The target is a Cro/CI family transcriptional regulator from Zooshikellaceae.

Target sequence: MKKVDVIKYFGSASKLASALGIKPAAISQWKEYIPPLRAYQLEHLTNGKLKANKPLQALPHKPKQPRKEAHHDPSIFKTSTETAG

Starting minibinder: SMEEEILRKEIIRIAKKVKGLQSPEFLAAMERILRRKSREELESILVAFRSAIKNGMSPKEFAKNVKEMVKEDLEAELAEEENQ

Co-folded model of the target and the binder:
């Protein structure tokens, strides 16, 4: 979970800090990725709209690709993406 | 409230099982920051603890993350006191 994506979700670092009960300065000290424990916390606080382990569900490639390539996509991409996680 | 107390006790109970978090001084700091948390915030912390363990975070990594969380929360509390 990238810090910039989480800040965008909440609208500002200040709003993110308020949601966690910390100072904005603490968020500034975070690296590119937020601490893993905070990721789980935010997943709960957002009712799953933020994912601590972000699955790759999109199919960003050519729409002309048929699924018959034995590419198993249940449906989304559950287990294979989770294990790659 | 009673719900908040239950959540705080459960969070502390999980932390006490982790060797890197068994210092009485650390546990007291943790209790201090949890006392200021709302029910929703306490729930989010409990779920985060349980999710990290369920998803296989090592005890060493878990302890490191919990210590960082408590430090950040304690710094926020101290900064708030200075601004009063």
């Amino acid at each position: 979970m990238k810090k910039v994506d989480v800040i965008k979700y909440f609208g500002s670092a200040s709003k993110l800090a308020s949601a966690l009960g910390i100072k904005p300065a603490a968020i500034s000290q975070w690296k590119e990725y937020i601490p893993p424990l905070r990721a789980y916390q935010l997943e709960h606080l957002t009712n799953g709209k933020l994912k601590a382990n972000k699955p790759l569900q999109a199919l960003p490639h050519k729409p002309k690709q048929p699924r018959k390539e034995a590419h198993h996509d249940p449906s989304i991409f559950k287990t294979s993406t989770e294990t790659a996680g | 409230s009673m719900e908040e107390e239950i959540l705080r006790k459960e969070i502390i109970r999980i932390a006490k099982k982790v060797k890197g978090l068994q210092s009485p001084e650390f546990l007291a700091a943790m209790e201090r920051i949890l006392r200021r948390k709302s029910r929703e915030e306490l729930e989010s912390i409990l779920v985060a603890f349980r999710s990290a363990i369920k998803n296989g975070m090592s005890p060493k990594e878990f302890a490191k993350n919990v210590k960082e969380m408590v430090k950040e929360d304690l710094e926020a509390e101290l900064a708030e006191e200075e601004n009063q």

All structures and binding effects described here are computed predictions, not laboratory measurements.

## Trial 1: S44→K + I45→V + N65→L

The starting design is our first reference, which a variant replaces only by improving on it. Binder S44 hydrogen-bonds to target Q41 and rests against target L45. Binder I45 grazes target Q41, and binder N65 meets target L37.

My read on these mutations is a large predicted loss in affinity. No reliable complex emerges, so we can only suspect that lysine is too long for position 44.

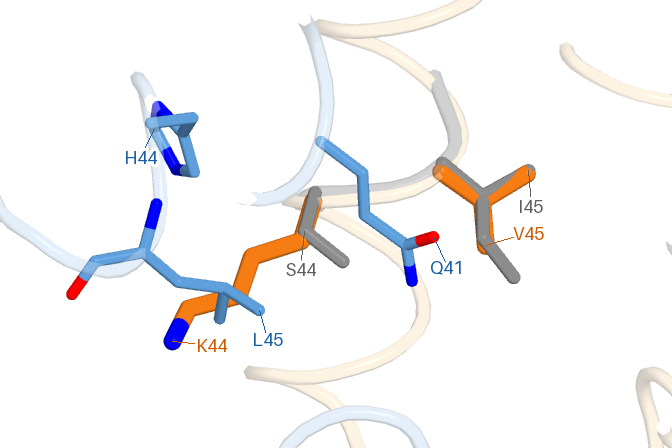
S44→K + I45→V overlaid on the reference pose near target Q41, H44 and L45, with old side chains gray, new ones orange and target residues blue. Each close-up shows one of several predicted models, with close polar atoms joined by dashes; only those that persist from model to model count as bonds in the text.

## Trial 2: S51→K + V66→A

Binder S51, in helix 3, lies against target Y40, while binder V66, in helix 4, skims target L37.

The variant seems, in the prediction, to bind more strongly, and it becomes the reference. Binder K51 keeps the ring contact and adds a salt bridge to target E43. Lysine plausibly suits this spot because it offers both a hydrocarbon stem and a charged tip, though V66→A may also contribute.

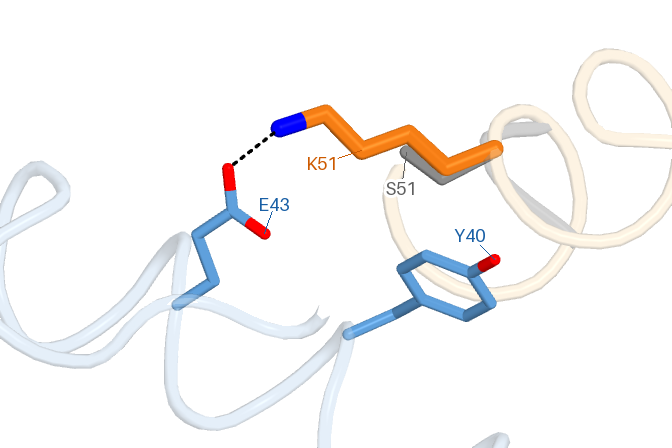
S51→K beside target Y40 and E43.

## Trial 3: K37→F + E43→A + F62→Y + E72→Q

Binder K37 brushes target L20 and G21, binder E43 brushes target H44, and binder F62 contacts target L37. Binder E72 does more: it touches target A26, hydrogen-bonds to target W30 and forms a salt bridge with target R38.

The variant's predicted affinity comes out behind the reference. The pose shifts, with binder F37 reaching target L37, R38 and Q41, and binder Q72 moving to target P36. Glutamine cannot form the salt bridge, a likely cost.

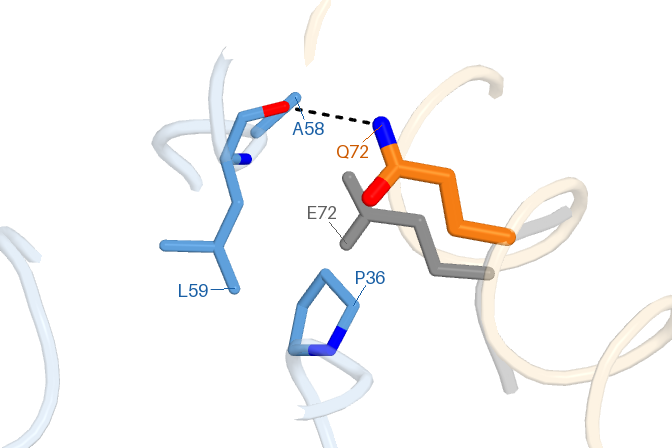
E72→Q with target P36, A58 and L59.

## Trial 4: E40→I + E43→D + E72→D

Binder E40 and E43 lightly touch target L45 and H44, respectively, and binder E72 links target W30 and R38.

The modelled complex is less tight than the reference. Binder D43 gains a hydrogen bond to target H44, but binder D72 retains only target A26. Aspartate has the same charge as glutamate and is one carbon shorter, so reach probably matters too.

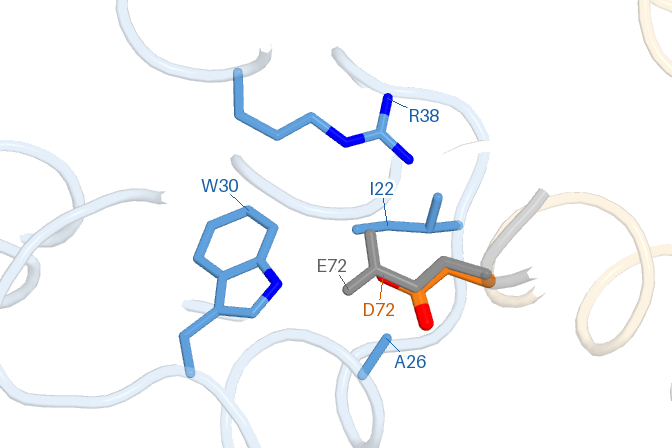
E72→D among target I22, A26, W30 and R38.

## Trial 5: A48→Q + F49→H + E61→R

Binder A48 sits against target Y40 and Q41, binder F49 against target L37, and binder E61 at the edge of target P36.

The predicted affinity trails the reference by a wide margin. Binder H49 lets go of the target, and binder S44 loses target Q41 and L45. A bulkier residue at 48 and a more polar one at 49 may together unseat helix 3.

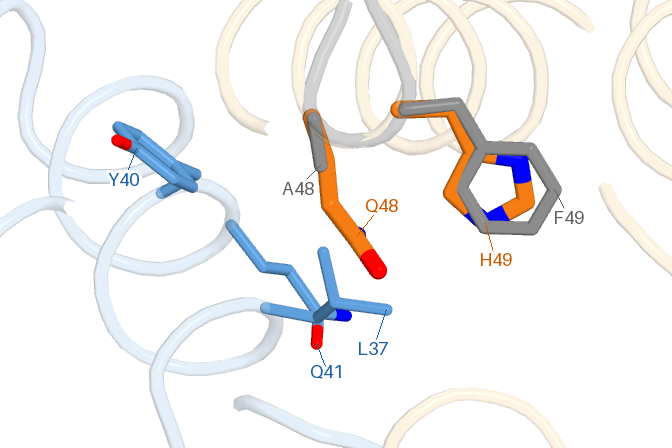
A48→Q + F49→H near target L37, Y40 and Q41.

## Trial 6: K37→A + A52→P

Binder K37, in a loop, just reaches target L20 and G21. Binder A52 leans on target Y40.

Our model suggests that this pair hinders recognition. Binder P52 adds target L37, but binder A48 and F49 lose their former partners. Proline lacks the backbone NH that helical hydrogen bonding needs, so it may distort helix 3.

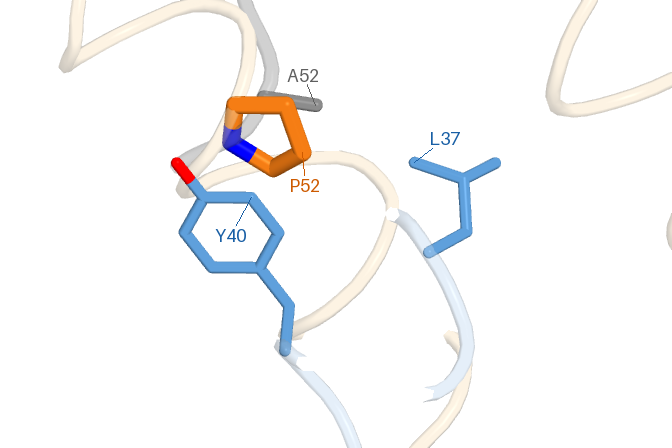
A52→P beside target L37 and Y40.

## Trial 7: E41→Q + N65→D + M69→F

Binder E41 hovers near target S18 to G21 and Q41. Binder N65 contacts target P36 and L37, and binder M69 lies across target L37 and R38.

Here I read the prediction as a loss in affinity. Yet binder Q41 hydrogen-bonds to the backbone of target S18 and A19, binder D65 to that of target L37, and binder F69 reaches target Q41. These gains do not explain the decline.

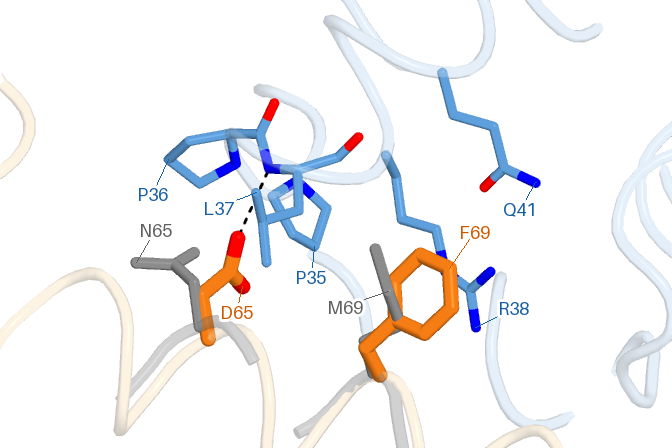
M69→F + N65→D near target P36, L37, R38 and Q41.

## Trial 8: R36→K + E41→Q + I45→T + E82→A

Binder R36 and E82 have no lasting target contact. Binder E41 skirts target S18 to G21, and binder I45 grazes target Q41.

This variant appears to bind about as strongly as the reference in the model, and is not kept. Binder Q41 again finds the target backbone. Binder T45 gains a hydrogen bond to target Q41 as binder S44 loses its own, perhaps an even trade.

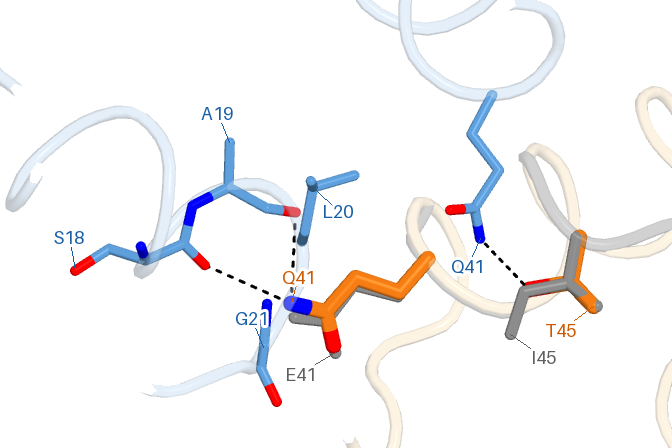
E41→Q + I45→T near target S18 to G21 and Q41.

## Trial 9: V47→I + F49→S + M57→G + A66→E

Binder V47 contacts target H44. Binder F49, M57 and, faintly, A66 gather around target L37, with binder M57 also touching target P36.

Set against the reference, the computed affinity falls far behind. Binder S49 scarcely reaches target L37 and binder G57 disengages, while binder E66 brings a charge against that leucine. The likely problem is lost hydrophobic cover.

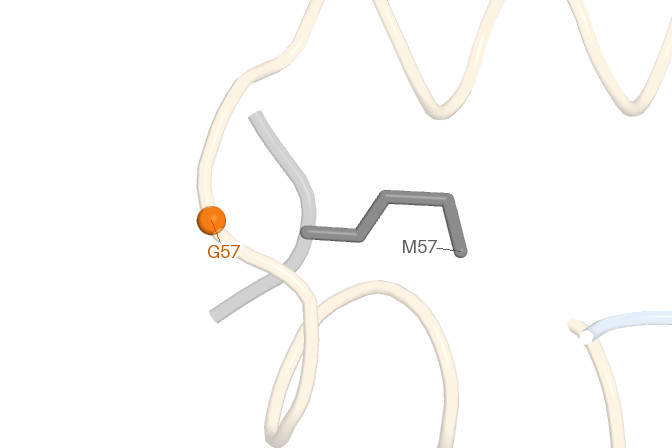
M57→G, with no target residue close enough to draw.

## Trial 10: E25→R + S44→A + I45→T + E68→K

Binder E25 and E68 make no regular contact. Binder S44 hydrogen-bonds to target Q41 and touches target L45, while binder I45 only skims target Q41.

The complex is predicted to be tighter, making this the new reference. Binder A44 nestles against target Q41, H44 and L45, and binder T45 takes over the hydrogen bond. Binder K68 brushes target W30 and P35. With threonine doing the polar work, a small methyl group may fit better at 44, although no mutation is isolated.

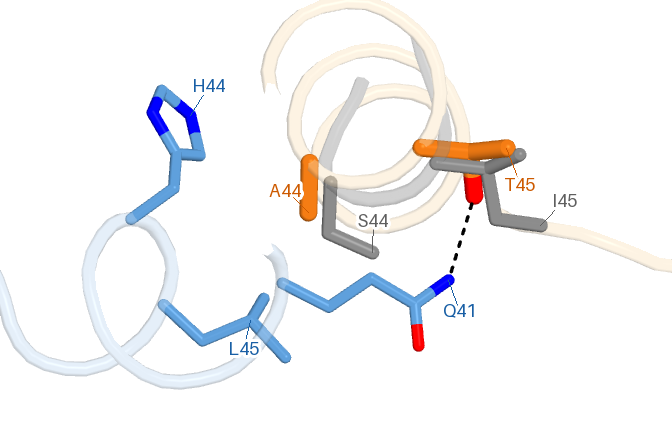
S44→A + I45→T against target Q41, H44 and L45.

## Trial 11: A66→Y + E72→N

Binder A66 lies just within reach of target L37, and binder E72 bonds to target W30 and R38.

The affinity expected from this pair trails that of the reference. Binder N72 keeps only target A26, and binder Y66 presses on target L37 in a shifted pose where binder F49 loses that contact. Both the missing charge and the added bulk could be responsible.

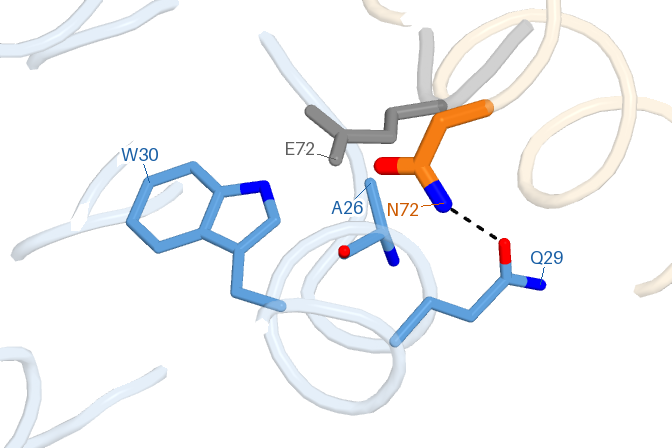
E72→N near target A26, Q29 and W30.

## Trial 12: E41→Q + A79→E

Binder E41 grazes target A19, and binder A79 rests on target K23.

The model suggests that these mutations weaken recognition. Binder E79 forms a salt bridge with target K23, and binder Q41 bonds to the backbone of target S18 and A19. The contacts leave the loss unexplained, though polar bonds often repay little of the cost of shedding water.

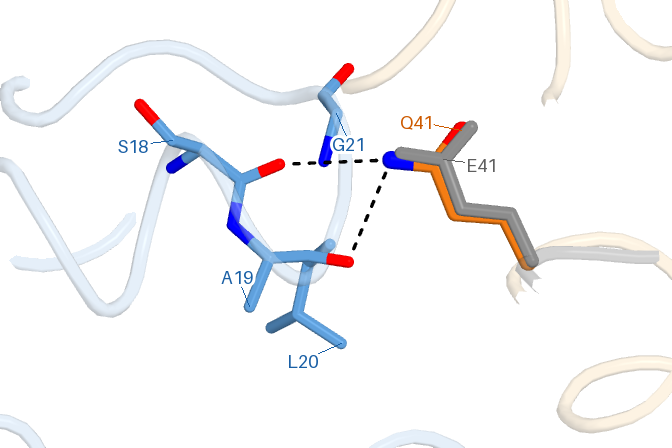
E41→Q beside target S18 to G21.

## Trial 13: E40→K + V47→I + E72→K

Binder E40 contacts target L45, binder V47 contacts target H44, and binder E72 pairs with target W30 and R38.

I read this as a large predicted drop in affinity. Binder I47 keeps its partner, but the pose moves and binder K72 merely brushes target Q29. Reversing the charge opposite target R38 probably turns attraction into repulsion.

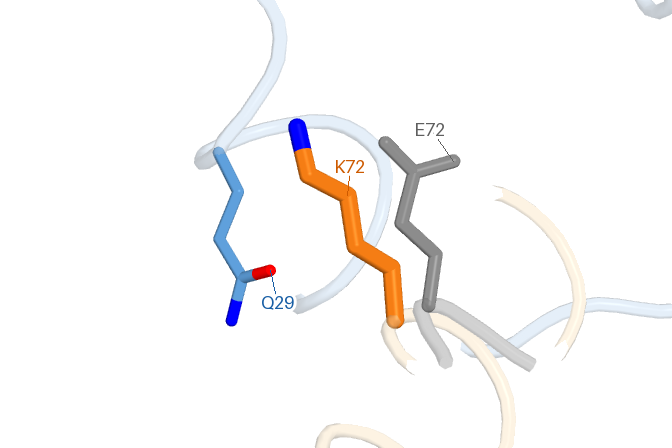
E72→K near target Q29.

## Trial 14: K51→I + A52→R

Binder K51 and A52 both lie against target Y40, and the lysine also pairs with target E43.

The variant seems to bind far less strongly in the model, which finds no dependable arrangement. Isoleucine cannot keep the salt bridge, and arginine may crowd the tyrosine, but neither idea can be checked structurally.

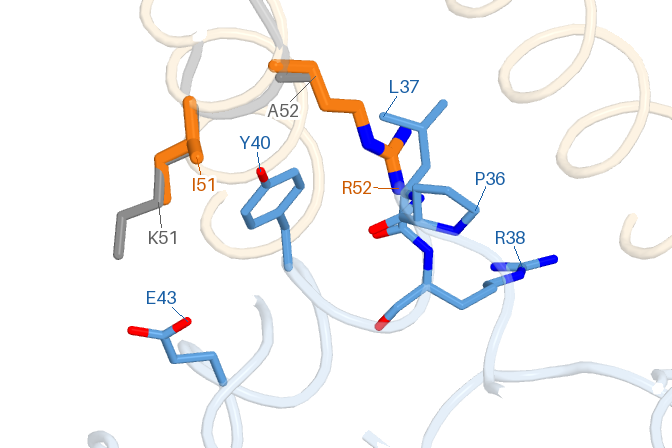
K51→I + A52→R overlaid on the reference pose near target L37, Y40 and E43.

## Trial 15: A29→E + A44→S

Binder A29, in helix 2, is off the interface. Binder A44 touches target Q41, H44 and L45.

Predicted affinity comes out behind the reference. Serine regains its hydrogen bond to target Q41, but binder residues 43 and 44 both lose target H44. This supports alanine at 44, provided that A29→E has little effect.

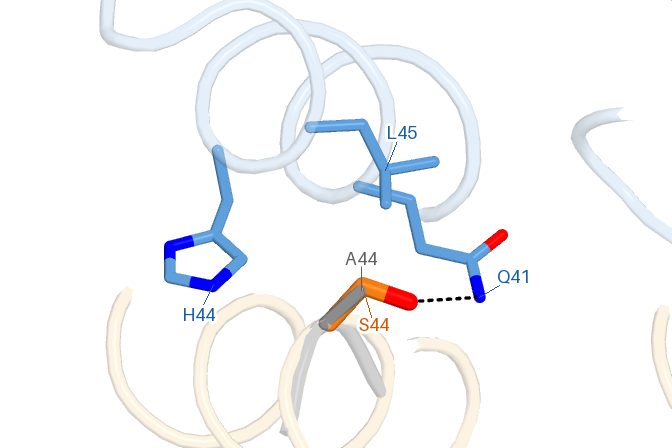
A44→S against target Q41, H44 and L45.

## Trial 16: A48→V + A66→R + E72→N + A76→I

The binder's three alanines face target Y40 and Q41 (A48), target L37 (A66, lightly) and target I22 (A76). Binder E72 holds target W30 and R38.

The complex is predicted to be much less tight, and no trustworthy pose is found. Enlarging three side chains while removing a salt bridge offers several possible causes.

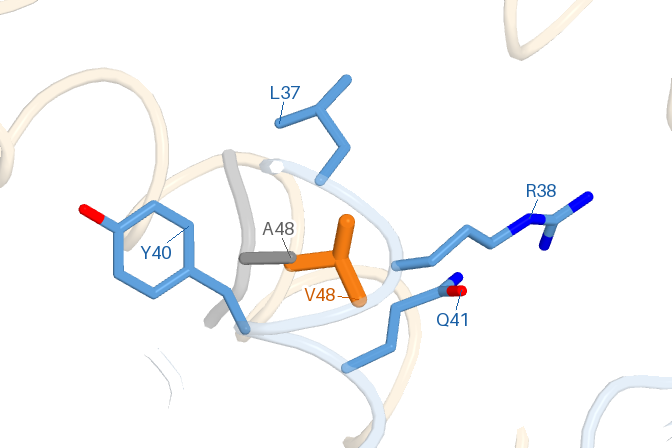
A48→V overlaid on the reference pose near target L37, R38, Y40 and Q41.

## Trial 17: A48→H + F62→Y + K68→F + A76→L

Binder A48 meets target Y40 and Q41, and binder A76 meets target I22. Binder F62 skims target L37, while binder K68 skims target W30 and P35.

The computed affinity falls well short of the reference. Binder L76 spreads over target G21 to K23, but binder E40, T45 and F49 lose their holds. Histidine at 48 may wedge helix 3 away, consistent with the other enlargements there.

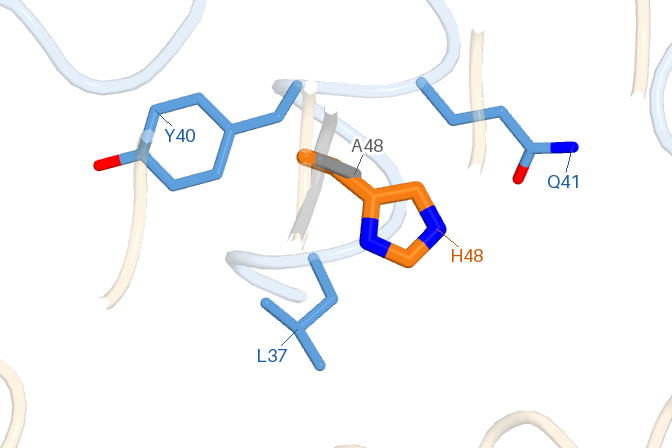
A48→H near target L37, Y40 and Q41.

## Trial 18: A29→D + M30→L + M69→L

Binder A29 and M30 lie outside the interface. Binder M69 covers target L37 and R38, with a backbone hydrogen bond to the arginine.

Our model suggests that these mutations enhance recognition, and the variant becomes the reference. Binder L69 keeps the same contacts, so they do not explain the gain. Leucine may fit with less flexibility than methionine, or the helix 2 mutations may steady the fold.

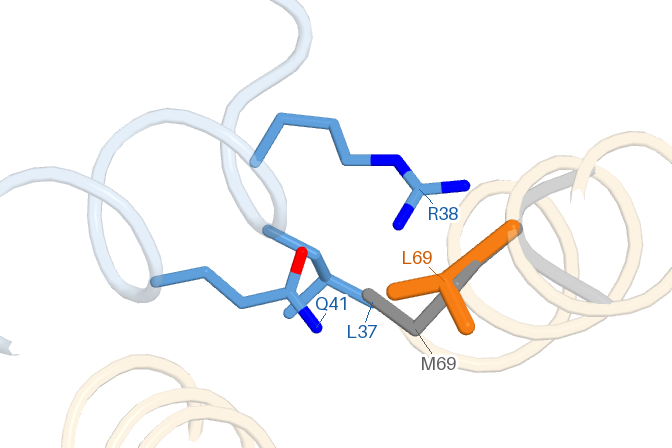
M69→L beside target L37, R38 and Q41.

## Trial 19: E3→M + E41→Q

Binder E3 makes no lasting contact, and binder E41 lightly touches target S18, A19 and G21.

My read is a predicted loss in affinity. Binder Q41 again bonds to the backbone of target S18 and A19, which does not account for the result. No variant carrying it improves on its reference.

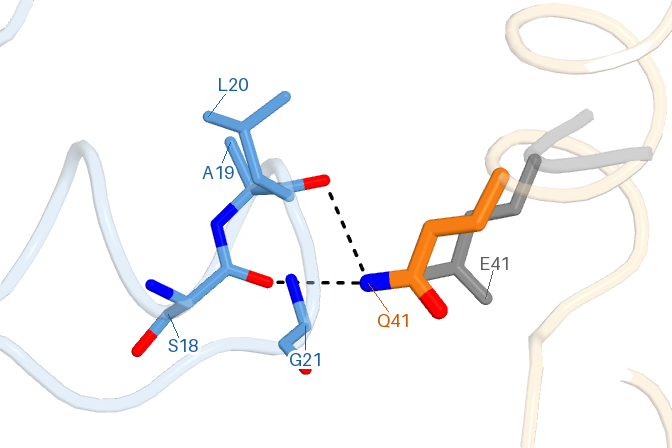
E41→Q beside target S18 to G21.

## What the predictions favor

The best design is that of trial 18, predicted to bind far better than the start through a confidently modelled interface. It carries E25→R + A29→D + M30→L + S44→A + I45→T + S51→K + V66→A + E68→K + M69→L.

Final sequence: SMEEEILRKEIIRIAKKVKGLQSPRFLADLERILRRKSREELEATLVAFRKAIKNGMSPKEFAKNAKKLVKEDLEAELAEEENQ

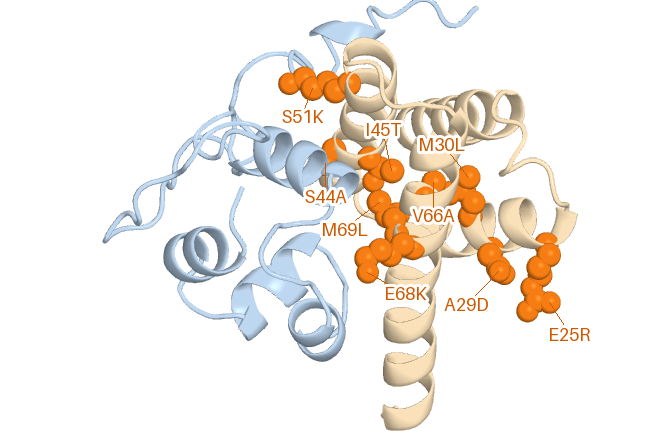
The final complex, with the target pale blue, the binder pale orange and side chains that differ from the start as orange spheres.

Because mutations come in groups, each preference is an inference. Along binder helix 3, the predictions favor alanines at 44, 48 and 52, fitted closely against target Y40, Q41, H44 and L45. They also favor a threonine at 45 to hydrogen-bond with target Q41, and a lysine at 51 to span target Y40 and E43.

Around target P36 and L37, they favor hydrophobic cover from binder F49, M57 and L69, with a small residue at 66. In helix 4, binder E72 has the charge and length to engage both target W30 and R38, and binder D73 adds a second salt bridge to that arginine.

The predictions argue against replacing binder E72, enlarging positions 48 or 66, putting proline in helix 3, or making position 49 polar. Extra polar bonds at the margins, as from binder Q41 or E79, bring no predicted gain in the combinations tried.